# Mutational analysis of a minibinder against TusA

The target is TusA, a small sulfurtransferase from Gammaproteobacteria. The binding site spans two helices and an adjoining loop, where hydrophobic side chains lie between arginines.

Target sequence: MTNHPERVSVQPRAGVLSADVTVDARQLPCPQPLLLMRRALRAQAPGTLLEVLATDPGSWRDFHSFARLSGTQLVRAEEREDHYCYWLRASE

Starting 80-residue minibinder: SPAEREARKKELTAFVNALAPNLIRMLKEAKAKGTSVKEPLTRDTPEDVEELGGMLKALGVKNKNMDKMLKLVAEVKAQN

Predicted complex (target, then binder):
């Protein structure tokens, strides 16, 4: 836990992404996290950074494959201890 | 390159086939419920399927699961 997690004065560290929108798709089976991501992303202005939380390990392949196949920018993917986190940027 | 294009076709085919069972189930639910569908994932599944179909068309790939799904999409749209 950081010394000041609830205070806005803590600056993001280098390499830490600050999402504009978060989609919580934890505990949803594939392909639902992908579908929620697509719908949320379609609603965003270009340049919006979307964060998606998922727990189904199949989401890793779904998100990477979809991004590669569709041209959607998958900015970062992280495997955390108890979930996955994906950042995607809305484009034209 | 021809090898890269063929790899993309194979990846897209595998992706569509992996998604198809759940998408077909969701389309059948949307068809059965008609205008009563309130759940966003089920309600908006036709658009997700059409987007995948466009990707297959752009690569010139035919896919039997996609054919089945697009038929269901048409049936859902005819009800609404």
């Amino acid at each position: 836990m950081t010394n000041h997690p609830e205070r806005v004065s803590v600056q993001p560290r280098a390499g830490v992404l600050s999402a504009d929108v978060t989609v919580d798709a934890r505990q949803l089976p594939c392909p639902q996290p992908l579908l929620l991501m697509r719908r949320a992303l379609r609603a965003q202005a270009p340049g919006t950074l979307l964060e998606v939380l998922a727990t189904d390990p199949g989401s890793w392949r779904d998100f990477h494959s979809f991004a590669r196949l569709s041209g959607t920018q998958l900015v970062r993917a992280e495997e955390r201890e108890d979930h996955y986190c994906y950042w995607l940027r809305a484009s034209e | 390159s021809p090898a890269e294009r063929e790899a993309r076709k194979k990846e897209l085919t595998a992706f569509v086939n992996a998604l198809a069972p759940n998408l077909i189930r969701m389309l059948k639910e949307a068809k059965a419920k008609g205008t009563s569908v309130k759940e966003p994932l089920t309600r908006d599944t036709p658009e997700d399927v059409e987007e995948l179909g466009g990707m297959l068309k752009a690569l010139g790939v035919k896919n039997k699961n996609m054919d089945k799904m697009l038929k269901l999409v048409a049936e859902v749209k005819a009800q609404n």

Initially, binder helix 1 runs from target Leu69 and Phe66 to Pro31, while helix 2 faces target Leu35, Arg38, Arg39 and Arg42. All structures and effects on binding are computed predictions, not measurements. Each variant mutates the reference, the best binder so far, and replaces it only if predicted to bind better.

## 1. p.Thr45Gln + p.Glu47Trp

The helix 2 variant p.Thr45Gln + p.Glu47Trp is predicted to bind worse. Both new side chains pack against target Arg39, and Trp47 also meets target Arg38 and Arg42, but the salt bridge from position 47 to Arg42 disappears. That loss may contribute, although neither mutation is tested alone.

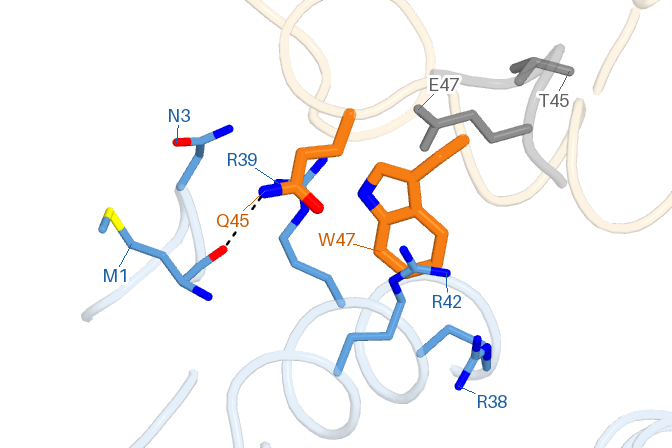
p.Thr45Gln + p.Glu47Trp near target Arg38, Arg39 and Arg42, with old side chains gray, new ones orange and target residues blue. In every panel, a dashed line is a polar contact in that particular model; the discussion ignores those that don't recur across predictions.

## 2. p.Arg8Glu

In helix 1, p.Arg8Glu is expected to reduce affinity. Arginine hydrogen-bonds to the backbone of target Leu69, whereas glutamate, which cannot donate such a bond, only grazes that residue. Binder Glu11 also loses its hydrogen bond to target Ser65.

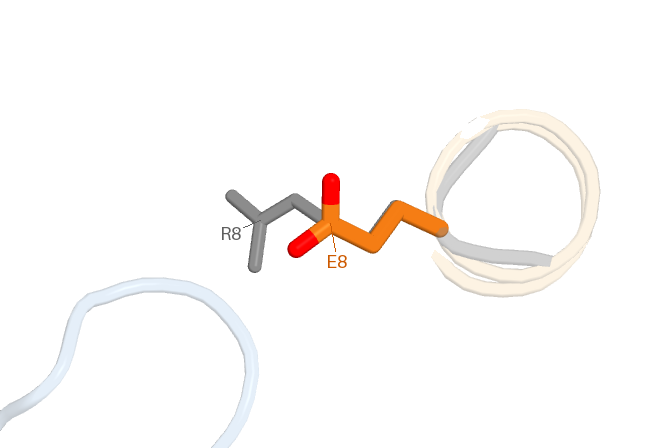
p.Arg8Glu, with the old binder superimposed on the new pose.

## 3. p.Phe15Val

With p.Phe15Val, predicted affinity is much lower. From helix 1, phenylalanine contacts target Leu34, Asp62, Ser65, Phe66 and Leu69; the variant cannot be placed reliably. Valine may be too short for this patch, or its β-branching may disfavor the helix.

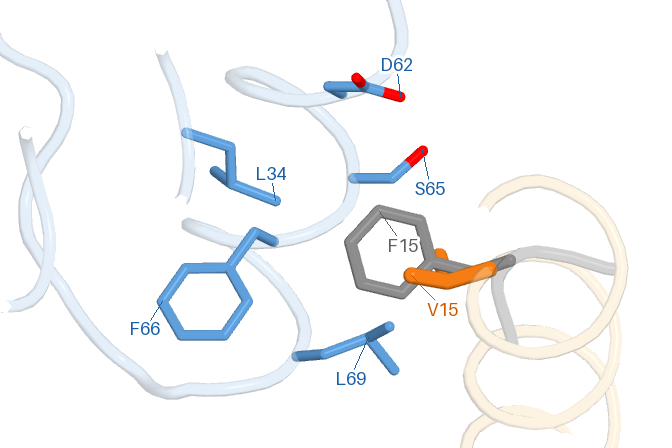
p.Phe15Val beside target Leu34, Phe66 and Leu69.

## 4. p.Asp44Leu

The mutation p.Asp44Leu is predicted to be severely damaging. Aspartate in helix 2 lies against target Arg39, and leucine leaves the binding mode uncertain. A carboxylate plausibly suits this basic neighbor better.

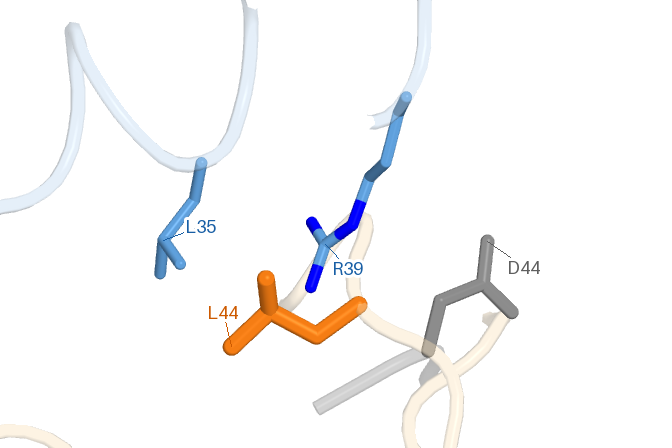
p.Asp44Leu overlaid on the earlier pose, with target Leu35 and Arg39.

## 5. p.Asn22Trp

The p.Asn22Trp variant is expected to be a stronger binder and becomes the reference. Asparagine in helix 1 touches target Pro31 and hydrogen-bonds to the Cys30 backbone; tryptophan instead covers target Pro31, Gln32 and Leu35. Binder Met55 gains target Phe66, while binder Met26 leaves target Leu35, so the benefit could reflect wider repacking as well as the ring itself.

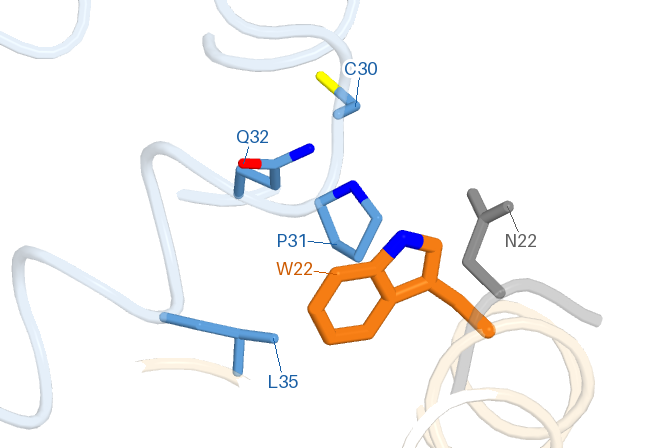
p.Asn22Trp with target Cys30, Pro31, Gln32 and Leu35.

## 6. p.Phe15Leu

Predicted affinity is higher with p.Phe15Leu, which is carried forward. Leucine keeps only target Phe66 and Leu69 among phenylalanine's partners, while binder Leu19 now reaches target Leu34. Longer than valine and more helix-friendly, leucine may cover the patch while letting its neighbors settle closer.

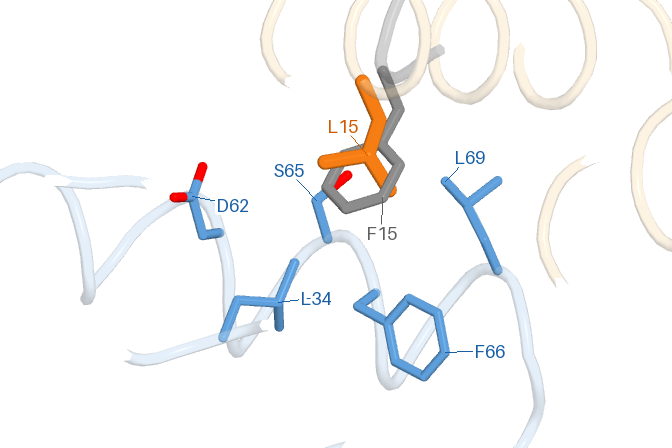
p.Phe15Leu beside target Leu34, Phe66 and Leu69.

## 7. p.Glu11Ser

The helix 1 variant p.Glu11Ser is predicted to bind far worse. Glutamate forms a salt bridge with target Arg68, hydrogen-bonds to Ser65 and rests against Leu69. Serine, which yields no dependable complex, probably lacks the necessary reach and charge.

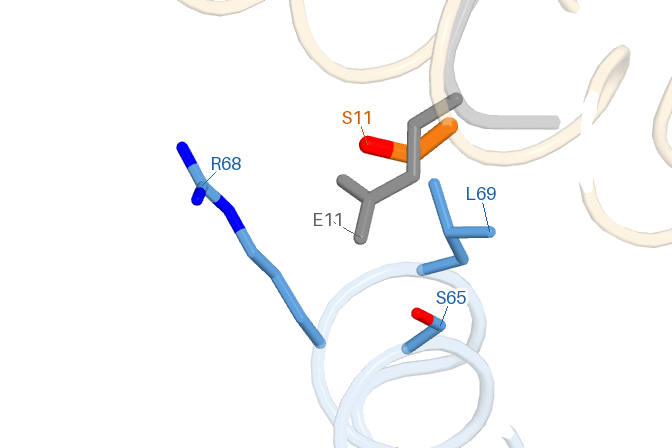
p.Glu11Ser near target Ser65, Arg68 and Leu69.

## 8. p.Glu11His + p.Leu23Met

Together, p.Glu11His + p.Leu23Met are expected to reduce affinity sharply. They replace the glutamate linking target Ser65 and Arg68 and a helix 1 leucine touching target Leu35. The resulting pose is unreliable, and the two effects cannot be separated.

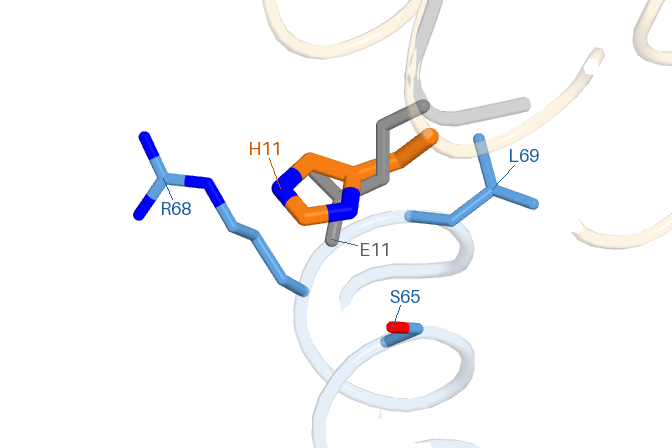
p.Glu11His near target Ser65, Arg68 and Leu69.

## 9. p.Glu11Asp

The p.Glu11Asp variant is expected to be a weaker binder. Aspartate retains the salt bridge to target Arg68 and the contact with Leu69, but loses Ser65. The penalty is smaller than with serine, suggesting that charge and length both matter.

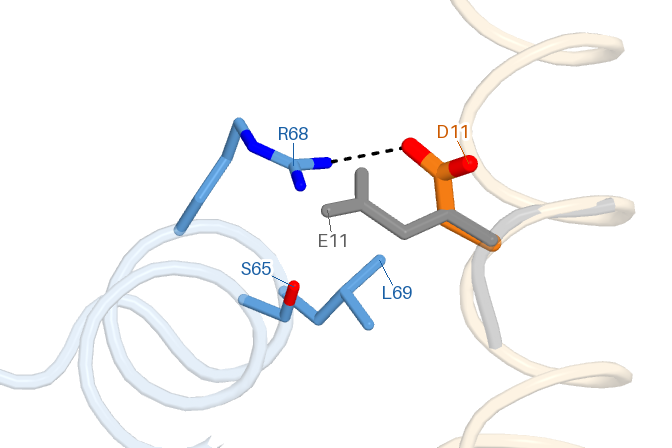
p.Glu11Asp near target Ser65, Arg68 and Leu69.

## 10. p.Leu23Arg

For p.Leu23Arg, predicted affinity is far lower. Leucine sits against target Leu35, whereas the variant has no well-defined placement. Arginine is probably ill suited to a hydrophobic spot near target Arg39.

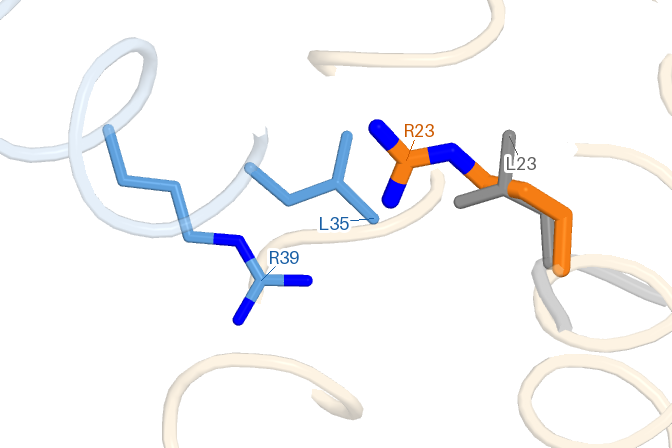
p.Leu23Arg overlaid on the earlier pose, with target Leu35 and Arg39.

## 11. p.Arg8Ser + p.Leu12Lys

The pair p.Arg8Ser + p.Leu12Lys is predicted to be highly damaging. Both original helix 1 residues contact target Leu69, and the arginine hydrogen-bonds to the target backbone at Arg68 and Leu69. No trustworthy complex emerges, and either mutation could be responsible.

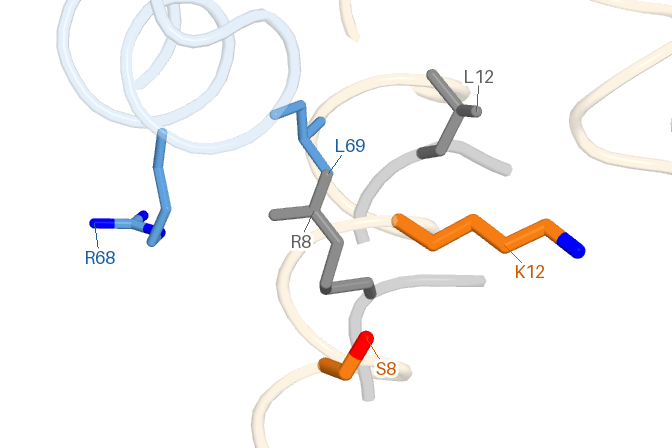
p.Arg8Ser + p.Leu12Lys overlaid on the earlier pose, with target Arg68 and Leu69.

## 12. p.Asp48Leu

In helix 2, p.Asp48Leu is expected to enhance affinity and joins the reference. Salt bridges to target Arg39 and Arg42 give way to packing against Phe66, while contact with Leu35 persists. The pose shifts, returning binder Met26 to target Leu35. Covering hydrophobic surface apparently outweighs charge pairing here.

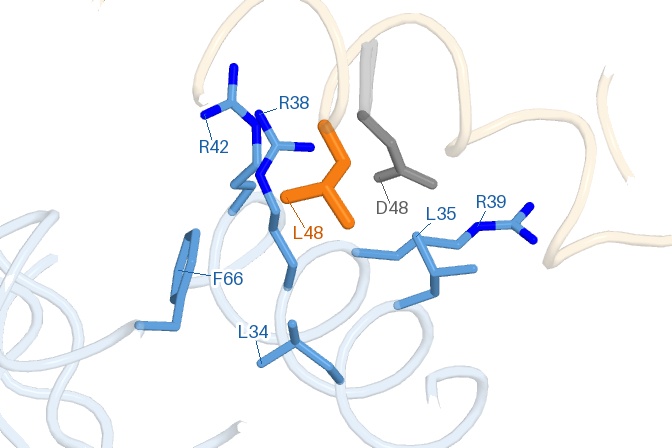
p.Asp48Leu among target Leu35, Arg39, Arg42 and Phe66.

## 13. p.Lys68Glu

The charge reversal p.Lys68Glu is predicted to be tolerated, without gain, and is not kept. Neither side chain at this helix 3 position engages the target consistently.

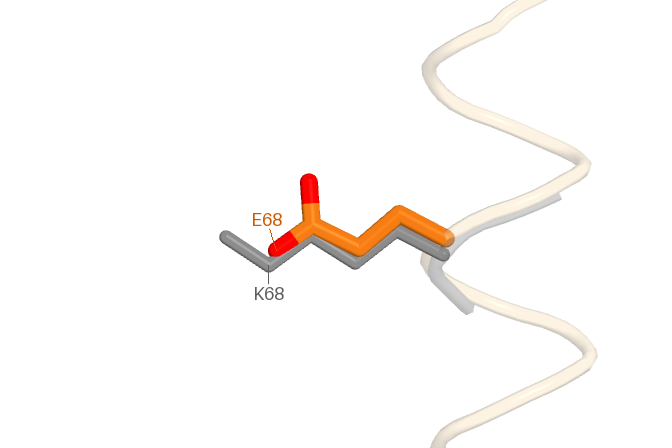
p.Lys68Glu, with no target residue close enough to draw.

## 14. p.Trp22Gly + p.Pro46Ile

The combination p.Trp22Gly + p.Pro46Ile is predicted to be advantageous and becomes the reference. Tryptophan by now rests on target Cys30 and Pro31, which glycine merely brushes; binder position 46 has no stable target contact before or after. Elsewhere, binder Leu19 gains target Leu34 and Asp62, and binder Asp44 replaces Leu41 against target Leu35. Removing proline may regularize helix 2, or removing the ring may permit repacking, but neither mutation can be credited alone.

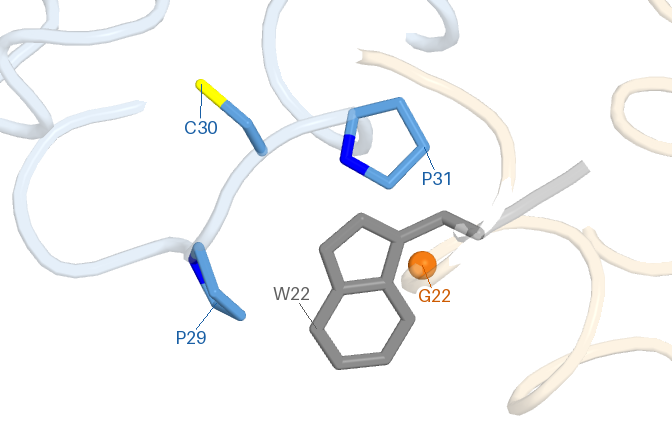
p.Trp22Gly beside target Pro29, Cys30 and Pro31.

## 15. p.Leu12Ala

Predicted affinity is essentially unchanged by p.Leu12Ala, so leucine stays. Alanine still contacts target Leu69, suggesting that a small nonpolar side chain suffices.

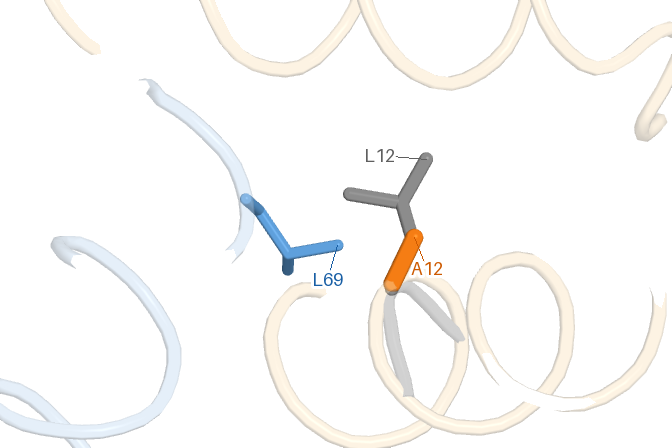
p.Leu12Ala beside target Leu69.

## 16. p.Glu39Pro

The loop variant p.Glu39Pro is predicted to bind about equally well and is not adopted. Neither residue makes lasting target contact, although binder Leu41 regains target Gln32 and Leu35.

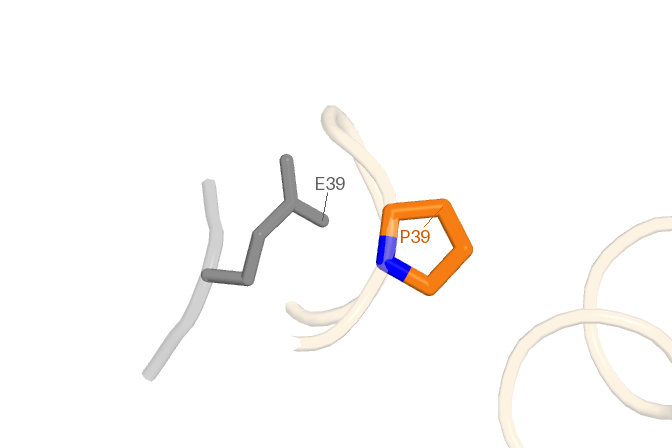
p.Glu39Pro, with the old binder superimposed on the new pose.

## 17. p.Ala18Ile

In helix 1, p.Ala18Ile is expected to leave affinity much the same, and the reference stands. Isoleucine packs against target Arg61, which alanine scarcely reaches, but the added contact brings no evident benefit.

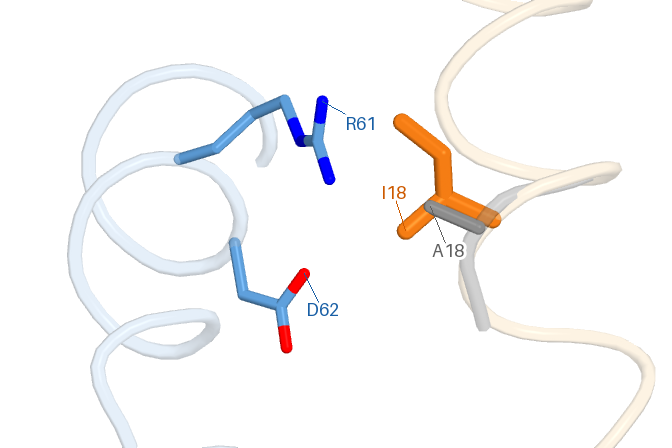
p.Ala18Ile near target Arg61 and Asp62.

## 18. p.Glu51Gln

The helix 2 mutation p.Glu51Gln is predicted to be neutral and is not retained. Salt bridges to target Arg38 and Arg42 give way to a hydrogen bond with Arg38, while packing against Phe66 remains. The charge therefore seems dispensable here.

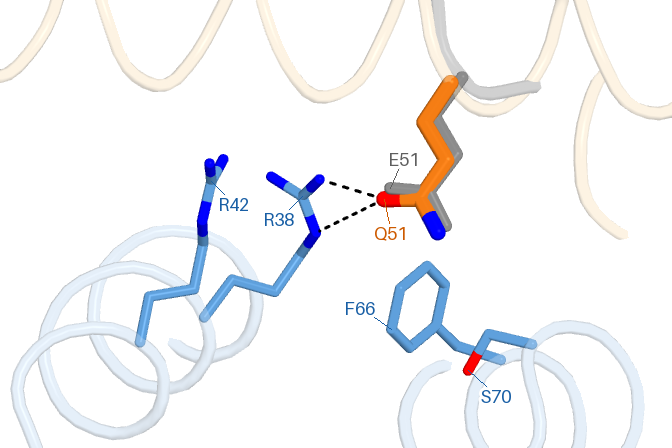
p.Glu51Gln with target Arg38, Arg42, Phe66 and Ser70.

## The best design and what TusA favors

The best design is variant 14, which differs from the start by p.Phe15Leu + p.Asn22Gly + p.Pro46Ile + p.Asp48Leu. It is predicted to bind far better than the starting design, with a confidently modelled interface.

Final sequence: SPAEREARKKELTALVNALAPGLIRMLKEAKAKGTSVKEPLTRDTIELVEELGGMLKALGVKNKNMDKMLKLVAEVKAQN

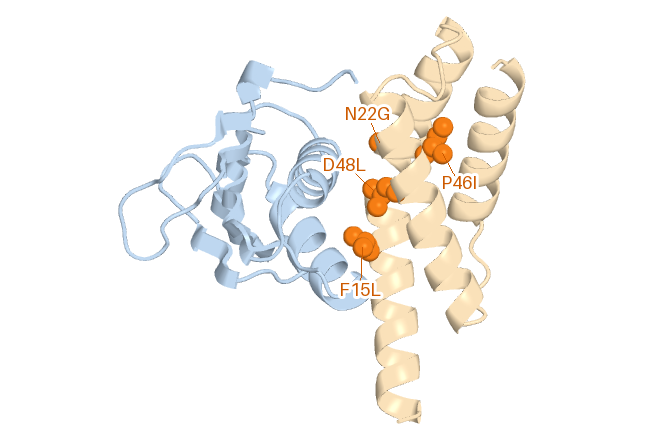
The final complex, with TusA pale blue, the binder pale orange and side chains that differ from the start as orange spheres.

On binder helix 1, the predictions favor Arg8 bonding to the backbone of target Leu69, and Glu11 spanning target Ser65 and Arg68. At binder position 15, facing target Phe66 and Leu69, leucine is preferred to phenylalanine, and both to valine. Binder position 23 favors leucine over arginine, while position 12 accepts leucine or alanine.

On helix 2, they favor hydrophobic Leu48 against target Leu35 and Phe66, flanked by binder Asp44 and Glu47, which pair with target Arg39 and Arg42 respectively. Support for Glu47 comes only from a double mutation, and binder Gly22 and Ile46 are likewise supported only together. Binder position 51 accepts glutamate or glutamine, and the changes tried at 18, 39 and 68 make little difference.

The predictions argue against reversing the binder's charge at position 8, shortening Glu11, or placing a positive charge at 23. Replacing an acid with leucine depends on location: it is favored at 48, which reaches target Phe66, and strongly disfavored at 44, beside target Arg39.